Antibody Fv variants against a clostridial 3-dehydroquinate synthase

The target was 3-dehydroquinate synthase from an unclassified Clostridium.

Target sequence: MKISFIKYEKDYQIPKLLGMNIEEIKEPEEIDNKIEELKKQKYTTIVIPNELASFSQDIISKYKYDPTLNIIIIPSKDN

Starting Fv, numbered sequentially along each chain: VH: EVKLEESGGGLVQPGGSMKLSCAASGFIFKFFQMDWVRQSPEKGLEWVAEINPKLKNYAIHYAESVKGRFTVSRDDSKSSVYLQMNSLRAEDTGIYYCSGYPKPYWGQGTLVTVSA VL: QVVLTQSPGIMSASPGEKVTITCSASSSVDRIYWFQQKPGTSPKLWIYSTSELASGVPARFRGSGSGTSYSLTISRMEAEDAATYYCQQRSSGSVTFGGGTKLEIK

Co-folded model of the target and the binder:
Amino acid sequence: MKISFIKYEKDYQIPKLLGMNIEEIKEPEEIDNKIEELKKQKYTTIVIPNELASFSQDIISKYKYDPTLNIIIIPSKDN
Amino acid sequence: EVKLEESGGGLVQPGGSMKLSCAASGFIFKFFQMDWVRQSPEKGLEWVAEINPKLKNYAIHYAESVKGRFTVSRDDSKSSVYLQMNSLRAEDTGIYYCSGYPKPYWGQGTLVTVSA
Amino acid sequence: QVVLTQSPGIMSASPGEKVTITCSASSSVDRIYWFQQKPGTSPKLWIYSTSELASGVPARFRGSGSGTSYSLTISRMEAEDAATYYCQQRSSGSVTFGGGTKLEIK
């Protein structure tokens, strides 16, 4: 199992505490290509904040039934 | 399936008013910046207005050519964005699209014709 | 406001030819976006962040440039590439498009 977190601008404490690989994108429009890049690098789990995931709903839907990739969406903001 | 659907266009006299609507589905609308962009043979694609999501304090900006005459608004509970157009001029004639950012989904456009 | 000037306004290319479309900015910009539009359809994002291909765009497309000078290149023209291409710049509260380049197949 190979897990990566994707972030934009904000620091996320849970990924840091768990020692996850953290991929930062410079602009939100890069999210589609970052997901595909991580899949090519054999990551099996990608964790994405829901704000950022909203910009890639079509790519995320593409992998919904793909047994080789699990995309986990987490809250962007706790409150 | 992602969908943006513009409506409200039609024929209007100079000096008149018209309100355009754009309904969104298939994505989480509240996180998107939404733009209005118009297209005419004379000017091609021309950005009209933007309205930012709640996370960016709903910040609004207009093209200089429409400032003071057009008002953009959004209703996140209805996944919709609106464009109120007042004091319309012939130069406002065109196809009006709504589009999202950072993932630019586009609607089919609605035609606005300003003619006497 | 930043003015984007595209060149040429219209051009033709035979299958297999290299195509270059330019976009000049009146002042320095950070990046350029390119949209493809075919008759009767809405524009589609083609290239973002100057050089990154949007999902599904063929690898024969390339975006490049910096400052005030940007280009879209097709390494080998195909019939399906015939379309109008628009460049765009985005800054807070100021979005502008180039005038478009109509690319035809010979």

Every structure and binding outcome described here was computed rather than measured.

The first variant was H:F32E + H:Q33T + H:L55F + H:Y101R (H: and L: mark the heavy and light chains; target residues have no prefix). H:F32 in CDR-H1 had rested on S54 and F55, and H:Y101 in CDR-H3 had hydrogen-bonded to E29. H:L55 in CDR-H2 had grazed E51, and H:Q33 had no stable contact. Predicted affinity decreased, and the starting design was kept. The complex could not be modelled reliably. A carboxylate may be a poor partner for the F55 ring, although no edit was isolated.

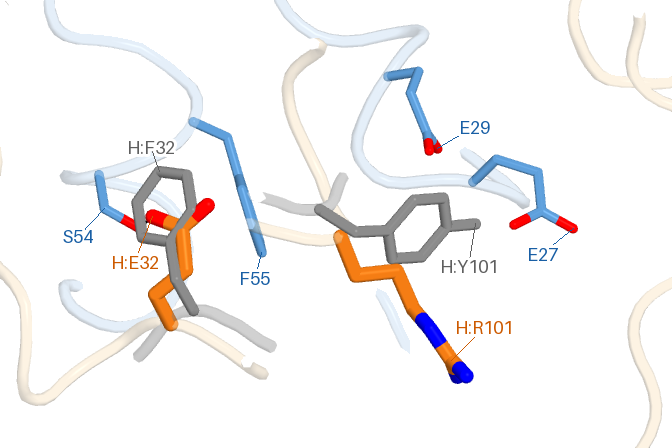
H:F32E and H:Y101R near E27, E29, S54 and F55, with old side chains in gray, new ones in orange and target residues in blue. Only one of the repeated predictions is pictured each time, with dashes for its possible hydrogen bonds; the text counts only contacts that most of the models share.

H:F31Y + H:L55R changed the CDR-H1 phenylalanine lying against N50, E51, S54 and F55, and the leucine at the edge of E51. This variant was predicted to bind much more tightly and became the best design so far. H:Y31 hydrogen-bonded to N50 while retaining the other ring contacts, and H:R55 formed salt bridges with E9 and E51. Elsewhere, the H:G26 backbone bonded to Q57, H:Y101 met P28, and H:K103 bonded to the F55 backbone. The added hydroxyl and a positive charge facing acidic residues could each have contributed.

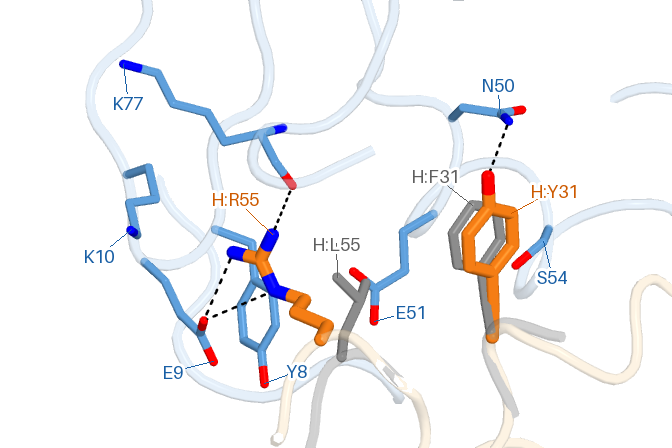
H:F31Y and H:L55R with Y8, E9, N50, E51 and S54.

In H:G26T + H:P102F, the replaced residues were the CDR-H1 glycine bonded to Q57 and the CDR-H3 proline nestled against P28, E29 and F55. Predicted affinity decreased sharply, and the pair was dropped. No dependable binding geometry emerged. Glycine and proline both shape loops, and a phenylalanine may also have been too bulky for the proline's place between the target's helices.

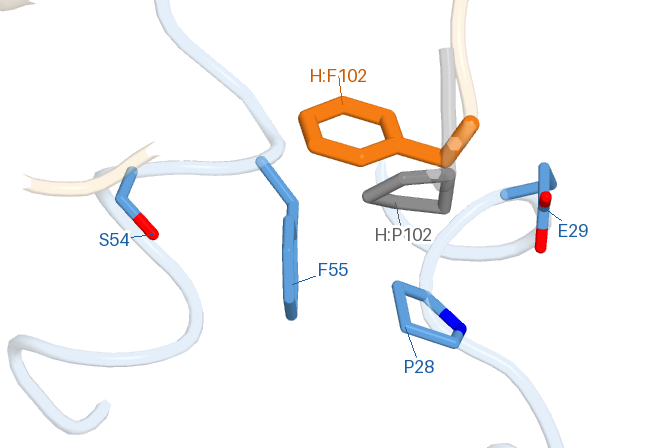
H:P102F beside P28, E29, S54 and F55.

H:I28N + L:E52H altered a CDR-H1 isoleucine in contact with S54 and a CDR-L2 glutamate that brushed N33. The pair was expected to enhance affinity, and both edits were carried forward. H:N28 hydrogen-bonded to S54, whereas L:H52 had no lasting contact. H:R55 gained a salt bridge with D11, but H:Y31 lost its bond to N50 and its contact with S54. The gain might reflect the polar partner for S54, the removal of a negative charge near an acidic surface, or both.

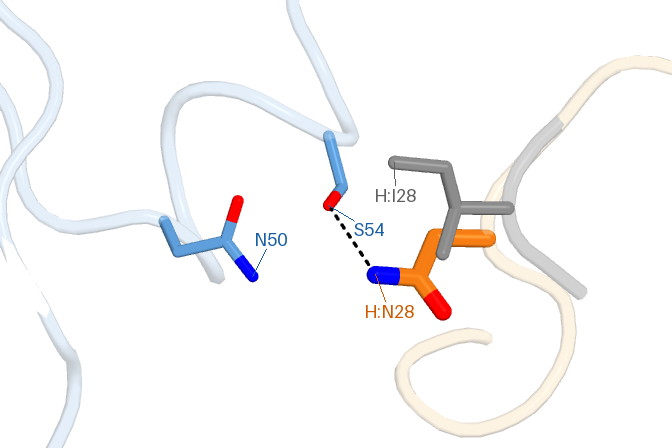
H:I28N with N50 and S54.

The next variant was H:G26D + H:F27S + H:Y31T + L:S55G. H:G26 had bonded to Q57, H:F27 had skimmed the same residue, H:Y31 had lain on E51 and F55, and L:S55 had no stable partner. It was predicted to bind far worse than the best design so far and was discarded. Its placement on the target was uncertain. Removing aromatic rings and the glycine together may have disrupted both the shape and the contact surface of CDR-H1.

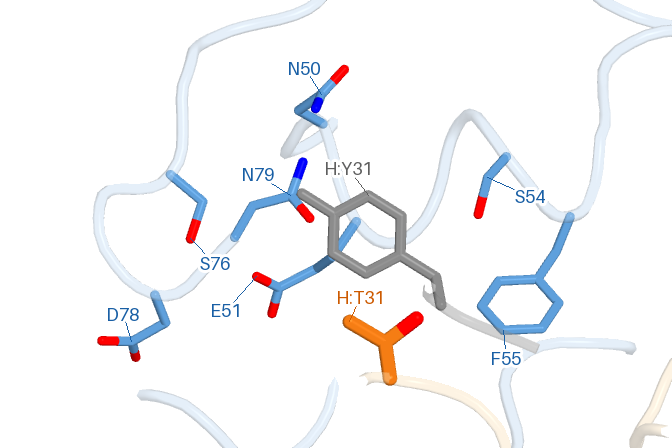
H:Y31T near N50, E51, S54 and F55.

H:K54N + L:Y33F + L:H52S + L:V95I reached into both chains. H:K54 in CDR-H2 had only grazed D78, L:Y33 in CDR-L1 had lain against E29 and hydrogen-bonded to it, and neither L:H52 nor L:V95 had engaged the target consistently. Predicted affinity increased, making this the best design so far. H:N54 settled against D78 and formed backbone-mediated hydrogen bonds with N79. L:S52 bonded to N33, and H:Y31 regained its bond to N50. L:F33 still touched E29 without the hydroxyl, and L:I95 stayed clear of the target. Short polar side chains plausibly suited N79 and N33, but the credit could not be divided.

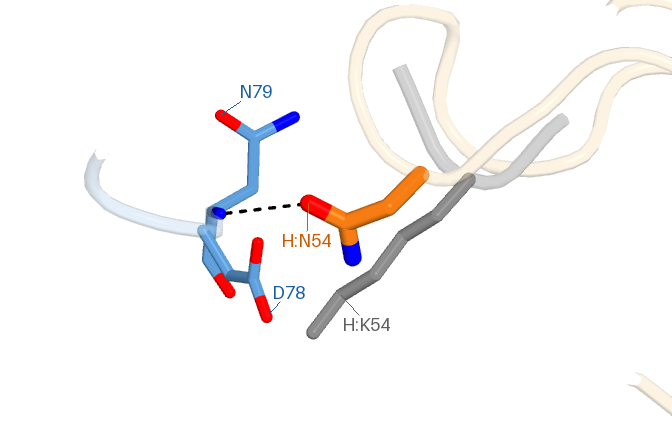
H:K54N with D78 and N79.

H:N54K + H:R55A replaced the asparagine at D78 and N79 and its neighboring arginine. H:R55 had by then lain against Y8 and E51, formed salt bridges with D11 and E51, and bonded to N79 through its backbone. The edits were expected to reduce affinity greatly and were not kept. The variant could not be positioned with confidence. Alanine can neither reach nor complement the acidic patch, and the lysine next door apparently did not compensate.

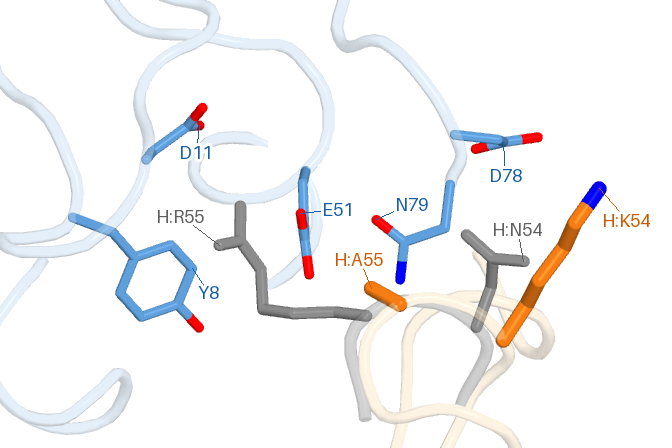
H:R55A and H:N54K, overlaid on the earlier design's pose, near Y8, D11, E51, D78 and N79.

H:N28I + H:N54K + H:R55L + L:S52N changed the hydrogen-bond partners of S54, N79 and N33, along with the arginine bridging D11 and E51. This variant was predicted to bind much more weakly, so the best design so far stood. No trustworthy complex was obtained. The heavy-chain edits all restored starting residues, probably giving up several polar interactions at once.

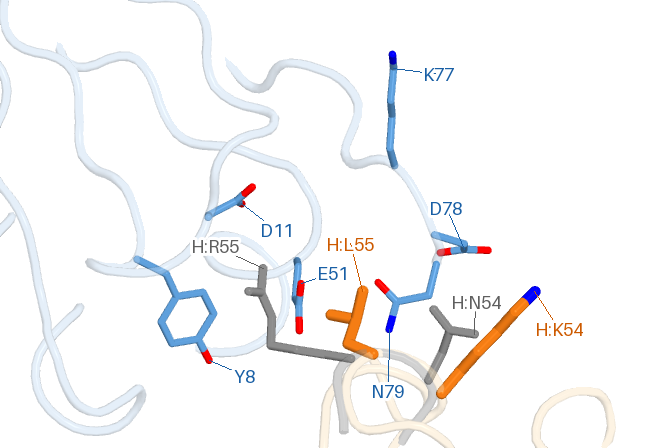
H:R55L and H:N54K, superimposed on the earlier design's pose, with Y8, D11, E51, D78 and N79.

H:G26V + H:Y101H replaced the glycine bonded to Q57 and the tyrosine that covered P28 and E29 and hydrogen-bonded to E29. A large decrease in predicted affinity followed, and the pair was rejected. The Fv shifted on the target, leaving H:V26 only just touching Q57 and H:H101 only just touching F55. H:V2 picked up Q57 and H:F27 met A53 and S54, but H:Y31 left N50 and H:R55 left Y8. A branched residue in place of glycine, or a ring too short to reach E29, could have caused the shift.

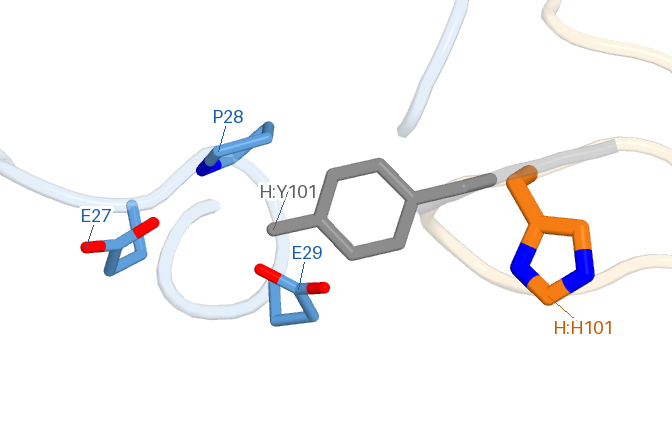
H:Y101H beside E27, P28 and E29.

In H:N28L + L:Y48F, the old asparagine had bonded to S54, and the old framework tyrosine had touched E29 and bonded to N33. Predicted affinity was essentially unchanged, and the edits were not adopted. H:L28 lay against S54, and L:F48 against E29 and N33. Neither hydrogen bond appeared essential, perhaps because nonpolar contact took its place.

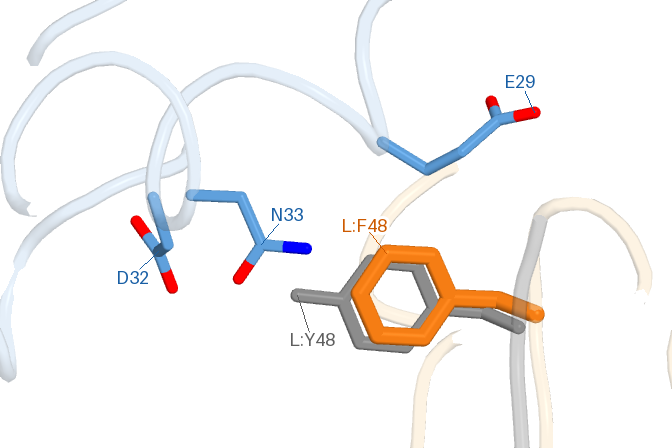
L:Y48F with E29, D32 and N33.

H:N54K + H:R55L + H:Y101R + L:S52K combined changes to the CDR-H2 pair at D11, E51, D78 and N79 with changes to the tyrosine on P28 and E29 and the serine bonded to N33. The variant was predicted to bind worse and was set aside. Neither new lysine found a stable partner, and H:L55 touched E51 and D78 without salt bridges. H:R101 kept contact with P28 and E29 and formed salt bridges with E27 and E29, while L:R31 lost its bridge to E29. The new arginine thus seemed to suit its acidic surroundings without making up for the losses.

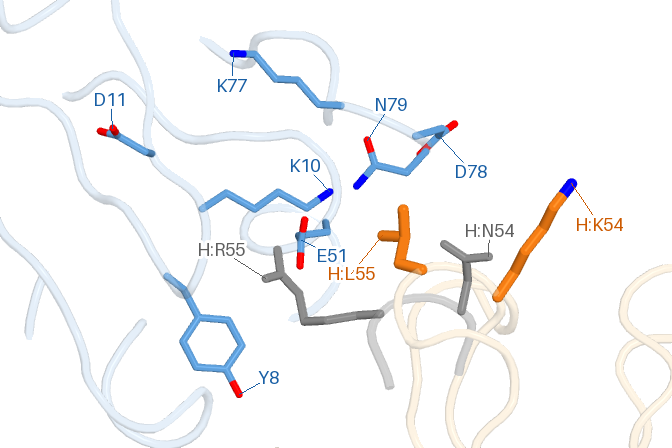
H:R55L and H:N54K near Y8, D11, E51, D78 and N79.

H:Y31T + L:Y48N exchanged the tyrosine spanning N50, E51 and F55 and the tyrosine at E29 and N33. Predicted affinity decreased steeply, and neither edit was retained. The binding mode was left unresolved. Since phenylalanine had been accommodated at both positions, the loss of ring surface probably mattered more than the loss of the phenolic hydroxyls.

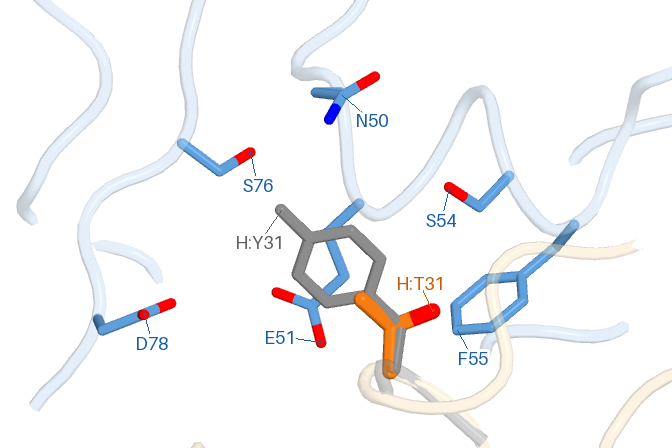
H:Y31T, placed on the earlier design's pose, with N50, E51, S54 and F55.

H:N54K + H:R55L was then tested alone, changing only the residues that engaged Y8, D11, E51, D78 and N79. It was predicted to bind far more weakly and was dropped. The modelling gave no reliable complex. This tied a large loss to the CDR-H2 pair, though not to either member. The milder loss when H:Y101R + L:S52K was also present suggested that those edits had partly compensated.

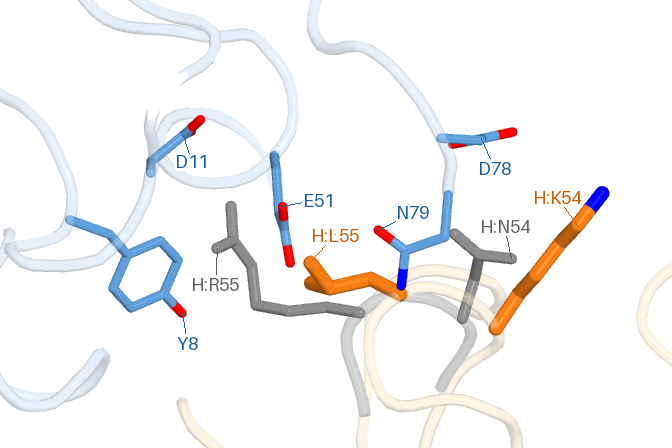
H:R55L and H:N54K, laid over the earlier design's pose, beside Y8, D11, E51, D78 and N79.

H:Y31D + H:N57S + H:K103L + L:F33H followed. H:Y31 had covered N50, E51 and F55, H:N57 had bonded to N79, and L:F33 had rested on E29. H:K103 had formed a salt bridge with D32, lain along F55 and bonded to its backbone. The combination was expected to reduce affinity severely and was not kept. Its orientation on the target was indeterminate. An aspartate near E51 and the loss of the lysine at D32 would both worsen the charge match.

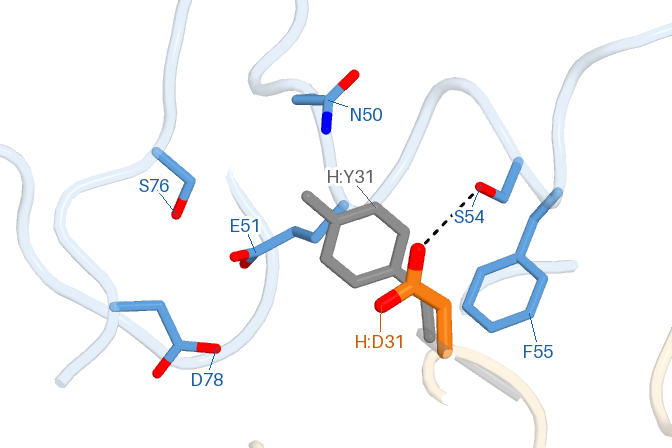
H:Y31D near N50, E51, S54 and F55.

H:G26H + H:F32L + H:R55H + L:R31K altered the glycine at Q57, the ring on S54 and F55, the arginine at D11 and E51, and a CDR-L1 arginine salt-bridged to E27 and E29. The variant was predicted to bind much worse, leaving the best design so far in place. No credible arrangement was found. Histidine is shorter than arginine and mostly neutral, so it was probably a poor substitute at H:55, although the other edits may have contributed.

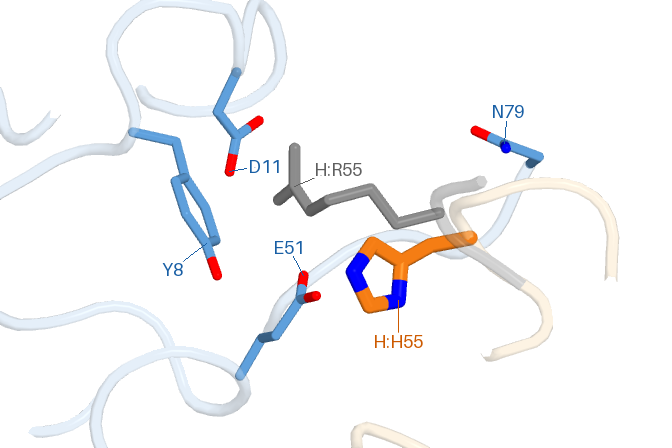
H:R55H, overlaid on the earlier design's pose, with Y8, D11, E51 and N79.

H:N28K + L:R31K put lysines in place of the asparagine bonded to S54 and the arginine bridging E27 and E29. Predicted affinity decreased, and the pair was not carried forward. H:K28 touched S54 without a hydrogen bond, and L:K31 bridged only to E29. Because leucine had been tolerated at H:28, the loss of E27 was a plausible cause, as arginine's broad guanidinium group spans neighboring carboxylates more readily than lysine's amine.

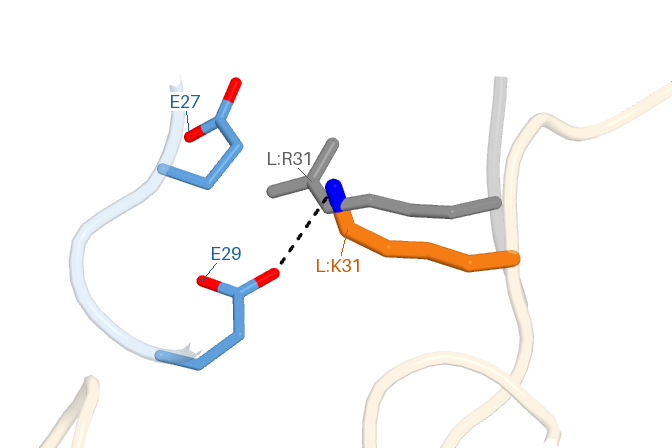
L:R31K with E27 and E29.

H:Y31G + H:R55K replaced the ring over N50, E51 and F55 and the arginine at Y8, D11, E51 and N79. This variant was predicted to bind much more weakly and was rejected. H:G31 scarcely reached F55, and H:K55 touched D78 and kept the E51 salt bridge but not the one to D11. H:K103 gained a salt bridge with D58 but no longer lay along F55, while H:F32 left S54 and the H:G26 bond to Q57 disappeared. Removing the ring likely loosened the fit along this helix, and lysine only partly reproduced the arginine's contacts.

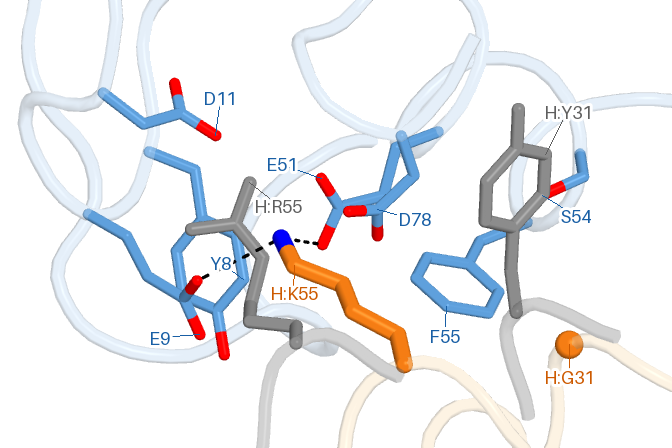
H:R55K and H:Y31G with Y8, D11, E51, F55 and D78.

H:N28S + H:N54Q changed the asparagines that bonded to S54 and to N79. The edits were expected to reduce affinity and were not adopted. H:S28 made only glancing contact with S54 and Q57, and H:Q54 had no stable partner. H:Y31 gained contact with S54 while lying less closely against N50, and H:R55 added a salt bridge with E9. Polarity alone seemed insufficient, with serine perhaps too short and glutamine too long.

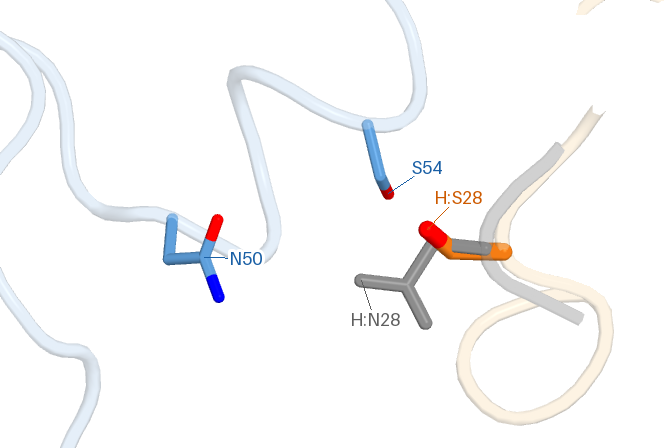
H:N28S near N50 and S54.

The best design overall differed from the start by H:I28N + H:F31Y + H:K54N + H:L55R + L:Y33F + L:E52S + L:V95I. It was predicted to bind much more tightly than the starting Fv, with a confidently modelled interface.

Final sequence: VH: EVKLEESGGGLVQPGGSMKLSCAASGFNFKYFQMDWVRQSPEKGLEWVAEINPNRKNYAIHYAESVKGRFTVSRDDSKSSVYLQMNSLRAEDTGIYYCSGYPKPYWGQGTLVTVSA VL: QVVLTQSPGIMSASPGEKVTITCSASSSVDRIFWFQQKPGTSPKLWIYSTSSLASGVPARFRGSGSGTSYSLTISRMEAEDAATYYCQQRSSGSITFGGGTKLEIK

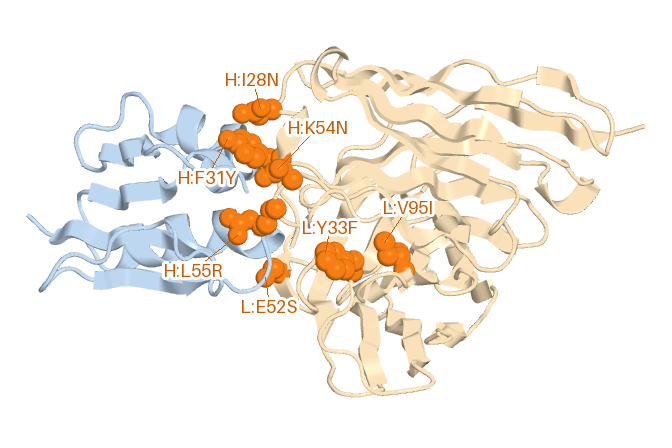
The final complex, with the target in pale blue, the binder in pale orange and side chains that differ from the start as orange spheres.

Taken together, the predictions favored aromatic rings at H:31 and H:32 against the helix bearing N50, E51, S54 and F55, with tyrosine at H:31 able to bond to N50. They favored positive charge facing the acidic patches: arginine at H:55 for D11 and E51, arginine at L:31 for E27 and E29, and lysine at H:103 for D32. H:Y101, H:P102 and rings at L:33 and L:48 covered the region around P28 and E29, while short polar residues, asparagine at H:54 and H:57 and serine at L:52, suited N79 and N33. Leucine at H:28 and phenylalanine at L:48 were tolerated together.

The predictions disfavored small or acidic replacements for the CDR-H1 rings, substitution of H:G26 or H:P102, longer side chains at H:54, and exchange of the interface arginines, even for lysine. Because every variant combined edits, these preferences were better supported as a pattern than at any single position.